User: The target is a DUF4404 domain-containing protein from a Chthoniobacterales bacterium.

Target sequence: MRSIRRTEARSPTTMIEDRIEVIESTLVQAQNIPGDRKAELLKLVAELRSEVRKLAETHRDEASSIASFAEVSAHEVSRSQKNTQLAETALHGLHLSVQGLEESHPVIVGIVNRFATALSNMGL

Starting minibinder: MSAKERFKEALRRALERAGVPEREAELLIAYVDPLLDEYERERGSGSSGEARFYLDRAVEAVKDFMKAVGNPTEEQLREVDEAERAYA

Here is the predicted structure of the unmutated complex.
Amino acid sequence: MRSIRRTEARSPTTMIEDRIEVIESTLVQAQNIPGDRKAELLKLVAELRSEVRKLAETHRDEASSIASFAEVSAHEVSRSQKNTQLAETALHGLHLSVQGLEESHPVIVGIVNRFATALSNMGL
Amino acid sequence: MSAKERFKEALRRALERAGVPEREAELLIAYVDPLLDEYERERGSGSSGEARFYLDRAVEAVKDFMKAVGNPTEEQLREVDEAERAYA
Repeated sequence: MRSIRRTEARSPTTMIEDRIEVIESTLVQAQNIPGDRKAELLKLVAELRSEVRKLAETHRDEASSIASFAEVSAHEVSRSQKNTQLAETALHGLHLSVQGLEESHPVIVGIVNRFATALSNMGL
Repeated sequence: MSAKERFKEALRRALERAGVPEREAELLIAYVDPLLDEYERERGSGSSGEARFYLDRAVEAVKDFMKAVGNPTEEQLREVDEAERAYA
């Protein structure tokens, strides 16, 4: 049973971290992703988690947006029947999620771009 | 006008009223549109859990974008929820 004390009310940052855990779980459970591709994606999710946590300290809404768009992408790469339009949509969402961060936060932009490239190489 | 097009119009208006520039609002609506298509397809096939996923992700994307790019009031965020209820 989960217990939350009054002074430890859930924060937007905790919700973002919960979202990253859902992304990771979605990829771990996916049966259609070859093991080496899955390992690559999970490594990128670990890097994303680290950078999103840092971003959330100063740019919480942007961090939330990145996590939200990434969840759609994880869902689409994990579905057994791909939808070409949704796959392209998911990749566009990832690029949209980091728009405006290119100069100020190049590390997280790089990770999101590598995540998108990995997804694209898998037919997403 | 279809229910989806009425919903998209309401979402576009909410983004603009929250101060999201027109170009960015159009890009986000273009992102949301395929999610809503999939919502309707999944709903029509009886896959209510999957349909809920796509609708929730579309609404969340709009609200997150309003907060990240715009400056929404709580009322403006609530209008998105009201539009969703009218659509769903």

Expert: None of the binders here has been made or tested, so every structure and binding effect is a prediction.

User: What happens with R23M+E38K+A68Q?

Expert: Predicted affinity falls sharply, and the starting design remains the parent sequence. The model cannot place this variant reliably. In the parent, binder Glu38 forms a salt bridge with target Arg79, Ala68 rests against target Glu62, and Arg23 only grazes target Gln99. Lys38 would turn an attraction into a repulsion, a plausible cause, though the three mutations are not separated.

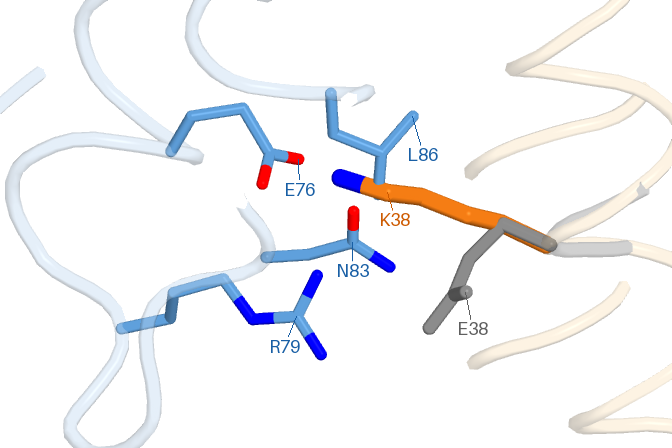
E38K overlaid on the parent complex near target Arg79 and Leu86, with the old side chain gray, the new one orange and target residues blue. Only one of the repeated predictions is pictured each time, with dashes for its possible hydrogen bonds; the discussion ignores those that don't recur across predictions.

User: What does A10V+L27F do?

Expert: Predicted affinity increases, and this becomes the parent sequence. Binder position 10, in the first helix, has no lasting target contact either way. In the second helix, Leu27 reaches only target Leu96, whereas Phe27 also lies against Phe69, His92 and Gly93. Binder Tyr31 trades target Gly93 for Val72, Leu86 and Ala90. The ring at 27 probably fills the room beside the tiny glycine, although this step does not isolate it.

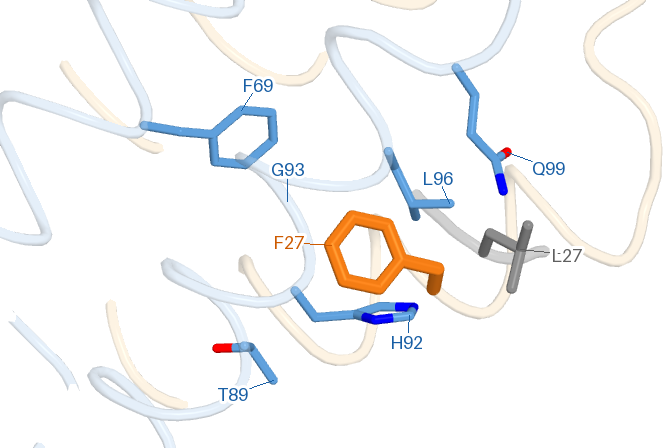
L27F with target Phe69, His92, Gly93 and Leu96.

User: And P34L?

Expert: The design ranks higher, so Leu34 is carried forward. In the parent, binder Pro34 touches target Gln85 and Leu86, and leucine adds Thr89. The longer nonpolar side chain likely covers this patch better, and removing a proline may also steady the binder's second helix.

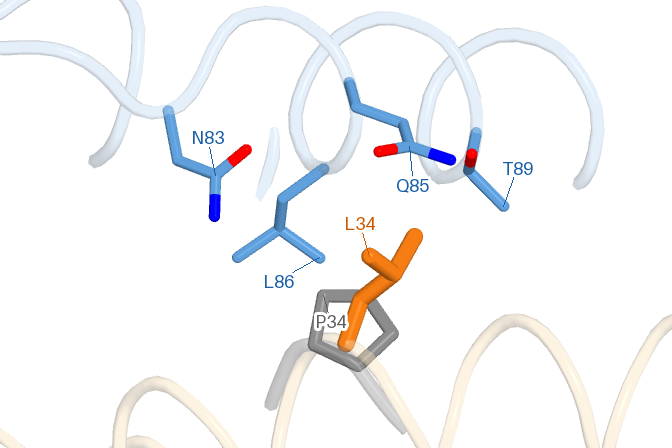
P34L with target Gln85, Leu86 and Thr89.

User: How does L34S compare?

Expert: It is less likely to bind, by the model, and leucine stays. Binder Ser34 keeps target Leu86 but loses Gln85 and Thr89. A small polar side chain seems unable to bury as much of this surface.

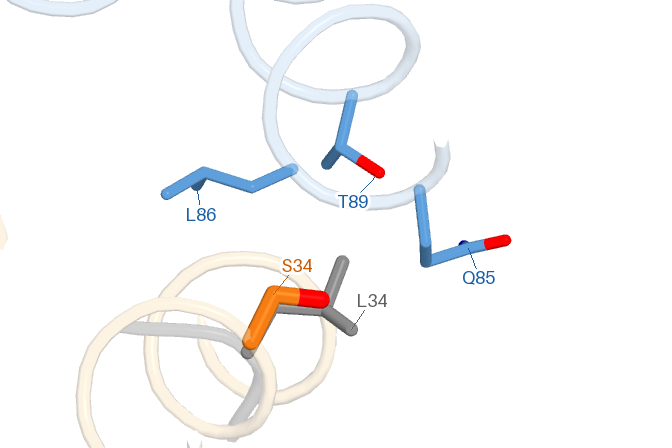
L34S with target Gln85, Leu86 and Thr89.

User: What about F27Y+R41H?

Expert: Predicted affinity is about the same, so the parent sequence stands. Binder Tyr27 keeps the contacts of phenylalanine and adds hydrogen bonds to the backbone of target Thr89 and Gly93. These may only repay the cost of taking a hydroxyl out of water. Neither arginine nor histidine at binder position 41 engages the target consistently.

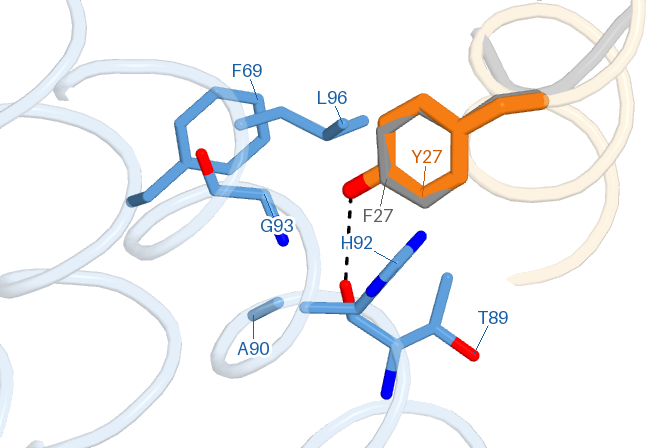
F27Y with target Phe69, Thr89, His92 and Gly93.

User: How does F27L+L34M fare?

Expert: It ranks far lower and is dropped. Binder Met34 touches the same target residues as leucine, but Leu27 holds none of the ring's contacts with target Phe69, Thr89, His92, Gly93 and Leu96. Binder Phe65 also loses target Phe69. The missing ring is the likelier cause, since those contacts disappear while the ones at 34 survive.

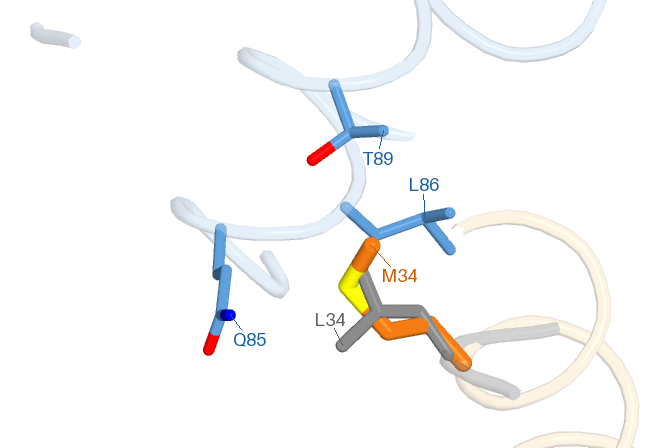
L34M with target Gln85, Leu86 and Thr89.

User: What comes of Y31R+L34M+R57M?

Expert: There is a large fall in predicted affinity, and the parent sequence is kept. No dependable complex emerges. In the parent, binder Tyr31 sits among target Phe69, Val72, Leu86, Thr89 and Ala90, and Arg57, in the third helix, leans on target Val72. Arg31 would put a charge into a mostly nonpolar patch, which may explain the result, but the methionines could contribute.

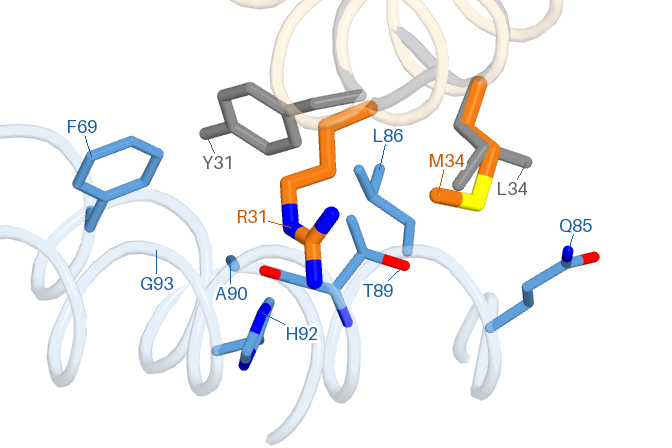
Y31R and L34M overlaid on the parent complex near target Phe69, Leu86, Thr89 and Ala90.

User: And E42A+Y54V+K67E?

Expert: The model finds it much less likely to bind, so none of these is kept. Binder Ala42 loses the salt bridge to target Arg79. Val54 gives up the tyrosine's packing against target His75, Glu76 and Leu86, and its hydrogen bonds to Glu76 and Arg79. Glu67 leaves target Asp61, perhaps repelled by it. The binder shifts, taking its Tyr31 off target Phe69, Thr89 and Ala90. Any of the three could be responsible.

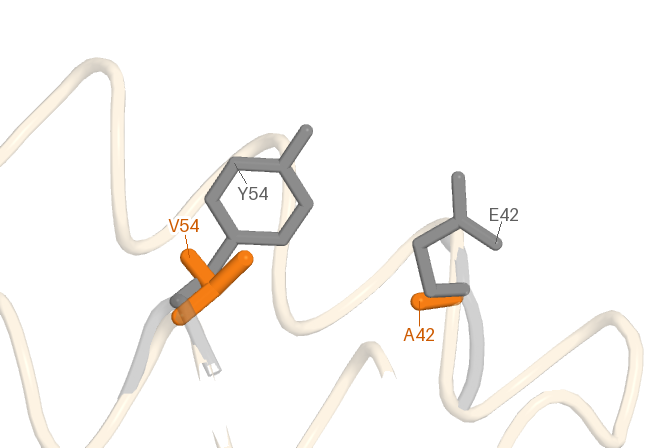
Y54V and E42A, with the parent binder overlaid on the new placement and no target residue close enough to draw.

User: What does L34M do alone?

Expert: Predicted affinity hardly moves, and the parent sequence keeps leucine. Binder Met34 covers the same target residues, Gln85, Leu86 and Thr89, as suits a nonpolar side chain of similar size. This points to the mutations at 27, and at 31 or 57, as the trouble in the earlier steps containing L34M.

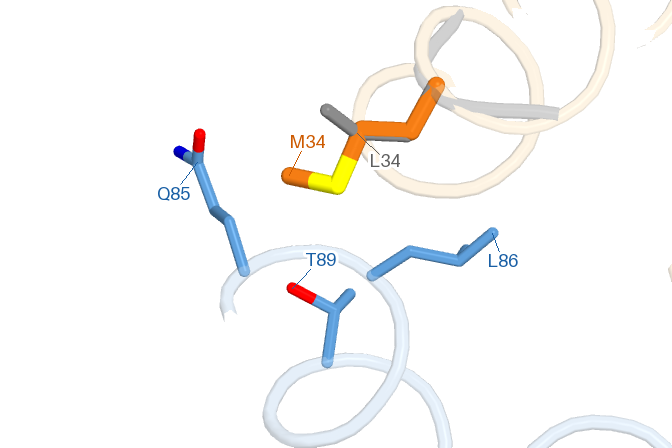
L34M with target Gln85, Leu86 and Thr89.

User: What happens with Y31I+F53N+E60V?

Expert: Predicted affinity decreases greatly, and the variant is set aside. Its position on the target is uncertain. It removes the binder's Tyr31 ring, the Phe53 ring that lies against target Glu71, Val72 and His75, and the Glu60 links to target Arg19 and Ser68. The smaller replacements probably cannot cover the same surface, and valine cannot form a salt bridge, but the share of each is unknown.

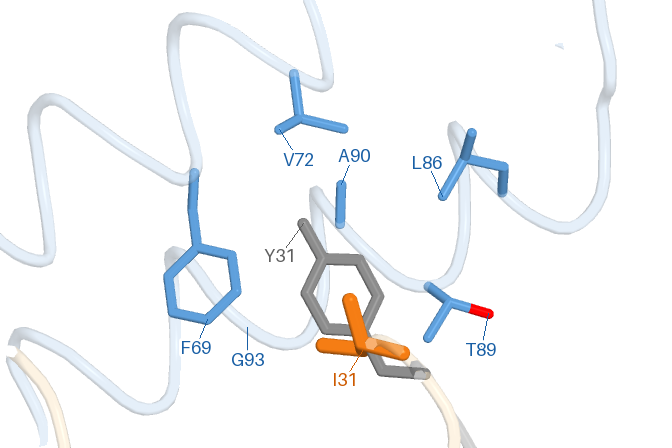
Y31I with target Phe69, Val72, Leu86 and Ala90.

User: And S47H?

Expert: The ranking is essentially unchanged, and serine stays. Binder position 47 lies in the loop between the second and third helices, where neither side chain makes lasting contact with the target.

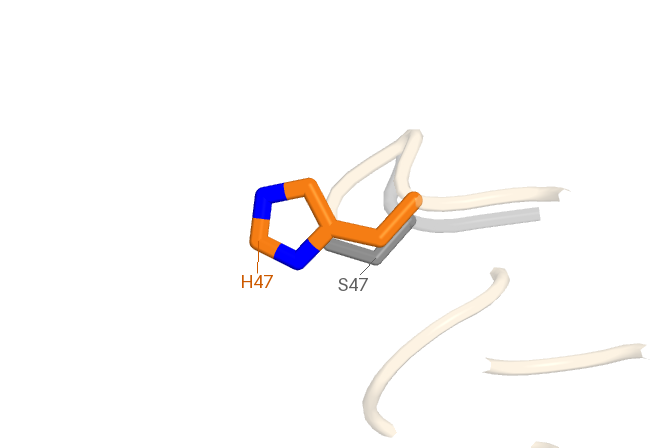
S47H, with no target residue close enough to draw.

User: How about Y31N+Y54R+F65R?

Expert: This ranks far below the parent sequence, which is retained. The model finds no convincing way to seat it. Three binder rings go at once: Tyr31 and Phe65, which both touch target Phe69, and Tyr54, which bonds to target Glu76 and Arg79. Polar or charged replacements probably suit the nonpolar surface poorly, and Arg54 might also repel target Arg79.

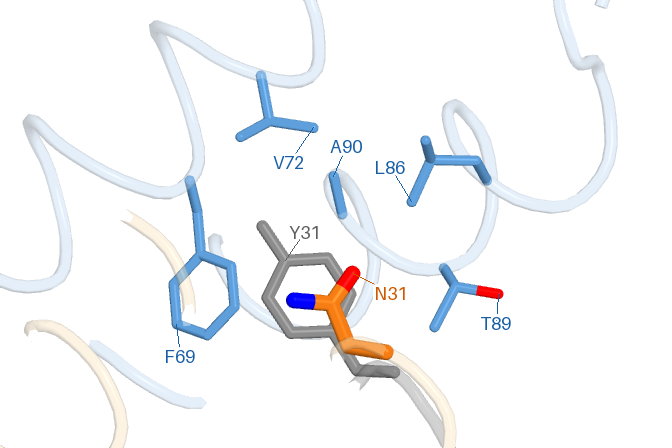
Y31N overlaid on the parent complex near target Phe69, Val72, Leu86 and Ala90.

User: What does F53V do?

Expert: Predicted affinity drops steeply, so phenylalanine stays. Binder Val53 loses the ring's hold on target Glu71, Val72 and His75, and the whole binder moves. Its Tyr31 leaves target Phe69 and Ala90, and its Glu38 loses the bridge to target Arg79. As this is a lone mutation, the loss traces to position 53, where valine is apparently too short to brace the binder.

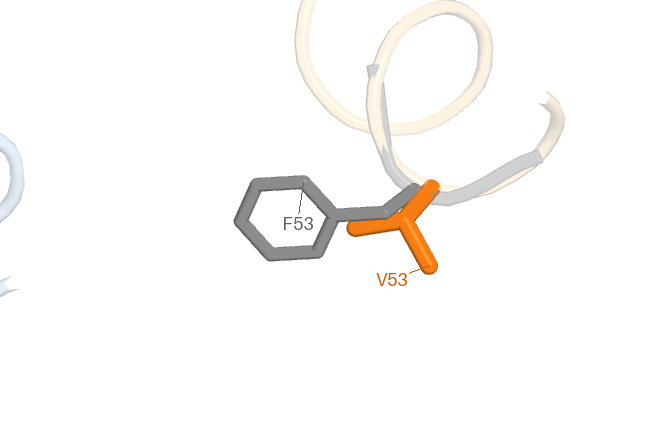
F53V, with the parent binder overlaid on the new placement and no target residue close enough to draw.

User: And E50V+E60D+K67R?

Expert: It is about as likely to bind, by the model, and the parent sequence is unchanged. Binder Val50 loses a hydrogen bond to target His75. Asp60 loses one to target Ser68 but keeps the salt bridge with Arg19, and Arg67 touches target Asp61 as lysine does. Binder Arg57 gains a bridge to target Glu71. The lost bonds are either minor or offset.

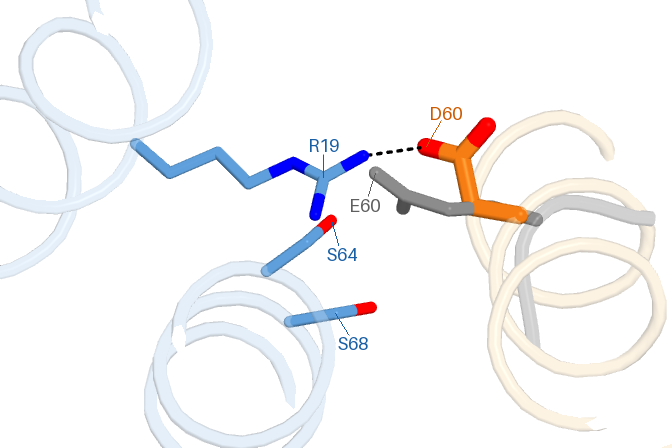
E60D with target Arg19, Ser64 and Ser68.

User: What about R41K?

Expert: Predicted affinity holds level, and arginine is kept. The mutation preserves the positive charge at binder position 41, and neither side chain settles against the target, so there is little to gain or lose.

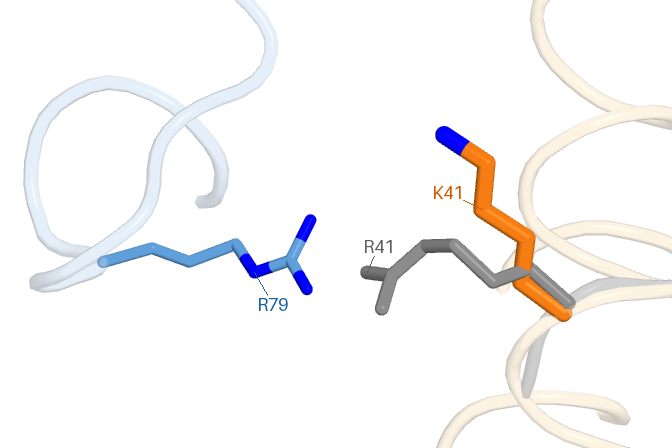
R41K with target Arg79.

User: How does Y31F+R41T+E50R do?

Expert: It ranks lower and is not adopted. Binder Phe31 keeps the tyrosine's contacts, and Thr41 stays clear of the target. Arg50 loses the hydrogen bond to target His75, and binder Tyr54 stops packing against target Glu76. Since the variant with Val50 loses that same bond without a penalty, the contacts do not settle the cause. A positive charge at 50 or the missing hydroxyl at 31 might matter.

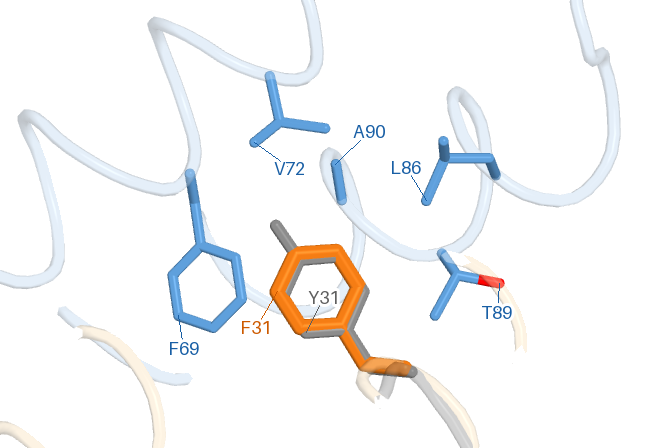
Y31F with target Phe69, Val72, Leu86 and Ala90.

User: What happens with D64N+K67R+A68S?

Expert: Predicted affinity rises, and all three enter the parent sequence. In the third helix, binder Asp64 sits close to the like-charged target Asp61. Asn64 removes that repulsion, keeps the hydrogen bond to target Ser64, and fits against Ser64 and Ser65. Binder Arg67 still touches target Asp61, and the serine replacing binder Ala68 adds target Glu62 to its contact with Asp61. Less negative charge facing this acidic patch plausibly helps, but no mutation is isolated.

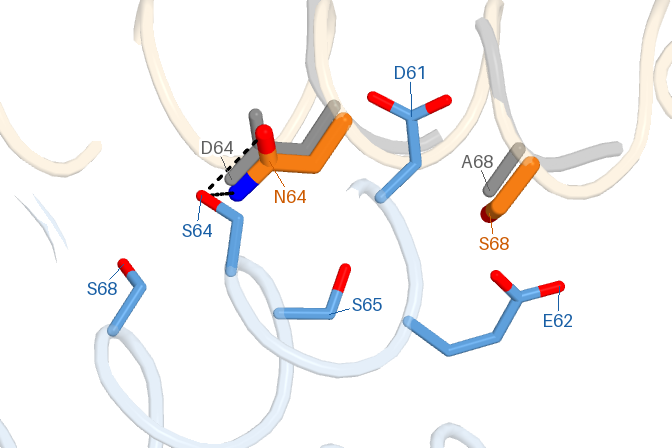
D64N and A68S with target Asp61, Glu62, Ser64 and Ser65.

User: And Y31W+E38R+N64R?

Expert: The design is far less likely to bind, by the model, so the parent sequence stays. Binder Trp31 touches the same target residues as tyrosine. Arg38 gives up the salt bridge with target Arg79 and the hydrogen bond to Asn83, and now sets its positive charge beside Arg79. Arg64 moves its hydrogen bond from target Ser64 to Ser68, and binder Tyr54 loses its bond to target Arg79. The charge reversal is a likely cause, echoing E38K, although both come with other mutations.

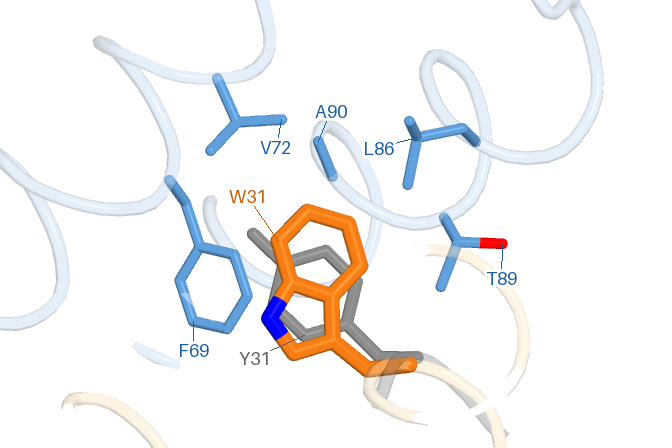
Y31W with target Phe69, Val72, Leu86 and Ala90.

User: What does L28V+L34F do?

Expert: Predicted affinity is much the same, and neither mutation is carried forward. Binder Leu28 only brushes target Phe69, so valine has little to lose. Phe34 meets target Gln85, Leu86 and Thr89 just as leucine does, suggesting that this spot accepts various sizeable nonpolar side chains.

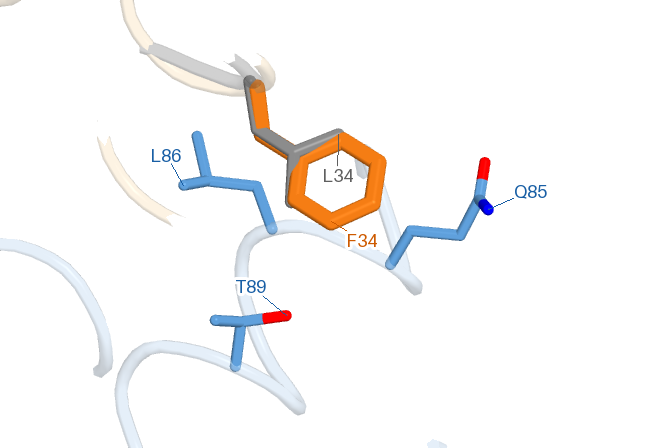
L34F with target Gln85, Leu86 and Thr89.

User: Which design is best overall, and what does this target want from a binder?

Expert: The best carries A10V+L27F+P34L+D64N+K67R+A68S. Its predicted affinity is far above that of the starting design, and the model is confident of its interface.

Final sequence: MSAKERFKEVLRRALERAGVPEREAEFLIAYVDLLLDEYERERGSGSSGEARFYLDRAVEAVKNFMRSVGNPTEEQLREVDEAERAYA

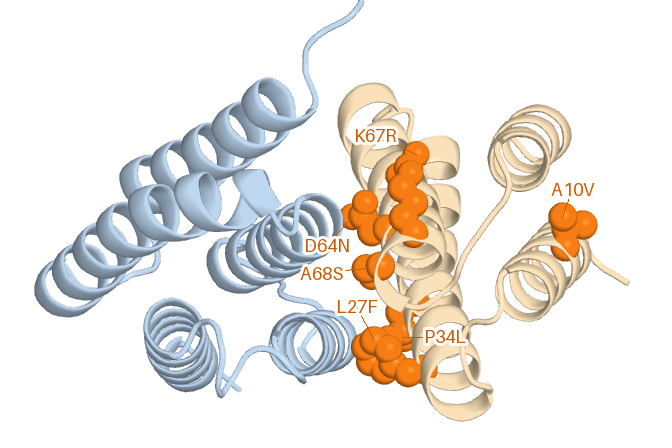
The whole final complex, with the target pale blue, the binder pale orange and side chains that differ from the start as orange spheres.

The predictions favor a nonpolar core built from the binder's second and third helices. Position 27 suits phenylalanine or tyrosine over target Phe69, His92, Gly93 and Leu96. Tyr31 fills the patch around target Val72, Leu86 and Ala90; every variant replacing it ranks lower, though always alongside other mutations. Position 34 takes leucine, methionine or phenylalanine against target Gln85, Leu86 and Thr89. Phe53 appears to anchor the binder on target Val72 and His75, while Tyr54 adds both packing and hydrogen bonds at Glu76 and Arg79.

Around that core, the model favors complementary charge: glutamates at binder 38 and 42 for target Arg79, an acid at 60 for target Arg19, and neutral polar residues at 64 and 68 with a basic one at 67 near target Asp61 and Glu62. Binder positions 41 and 47 seem to matter little. The predictions argue against shrinking the rings, placing proline or serine at 34, putting charge into the nonpolar core, and facing target Arg79 or Asp61 with a like charge.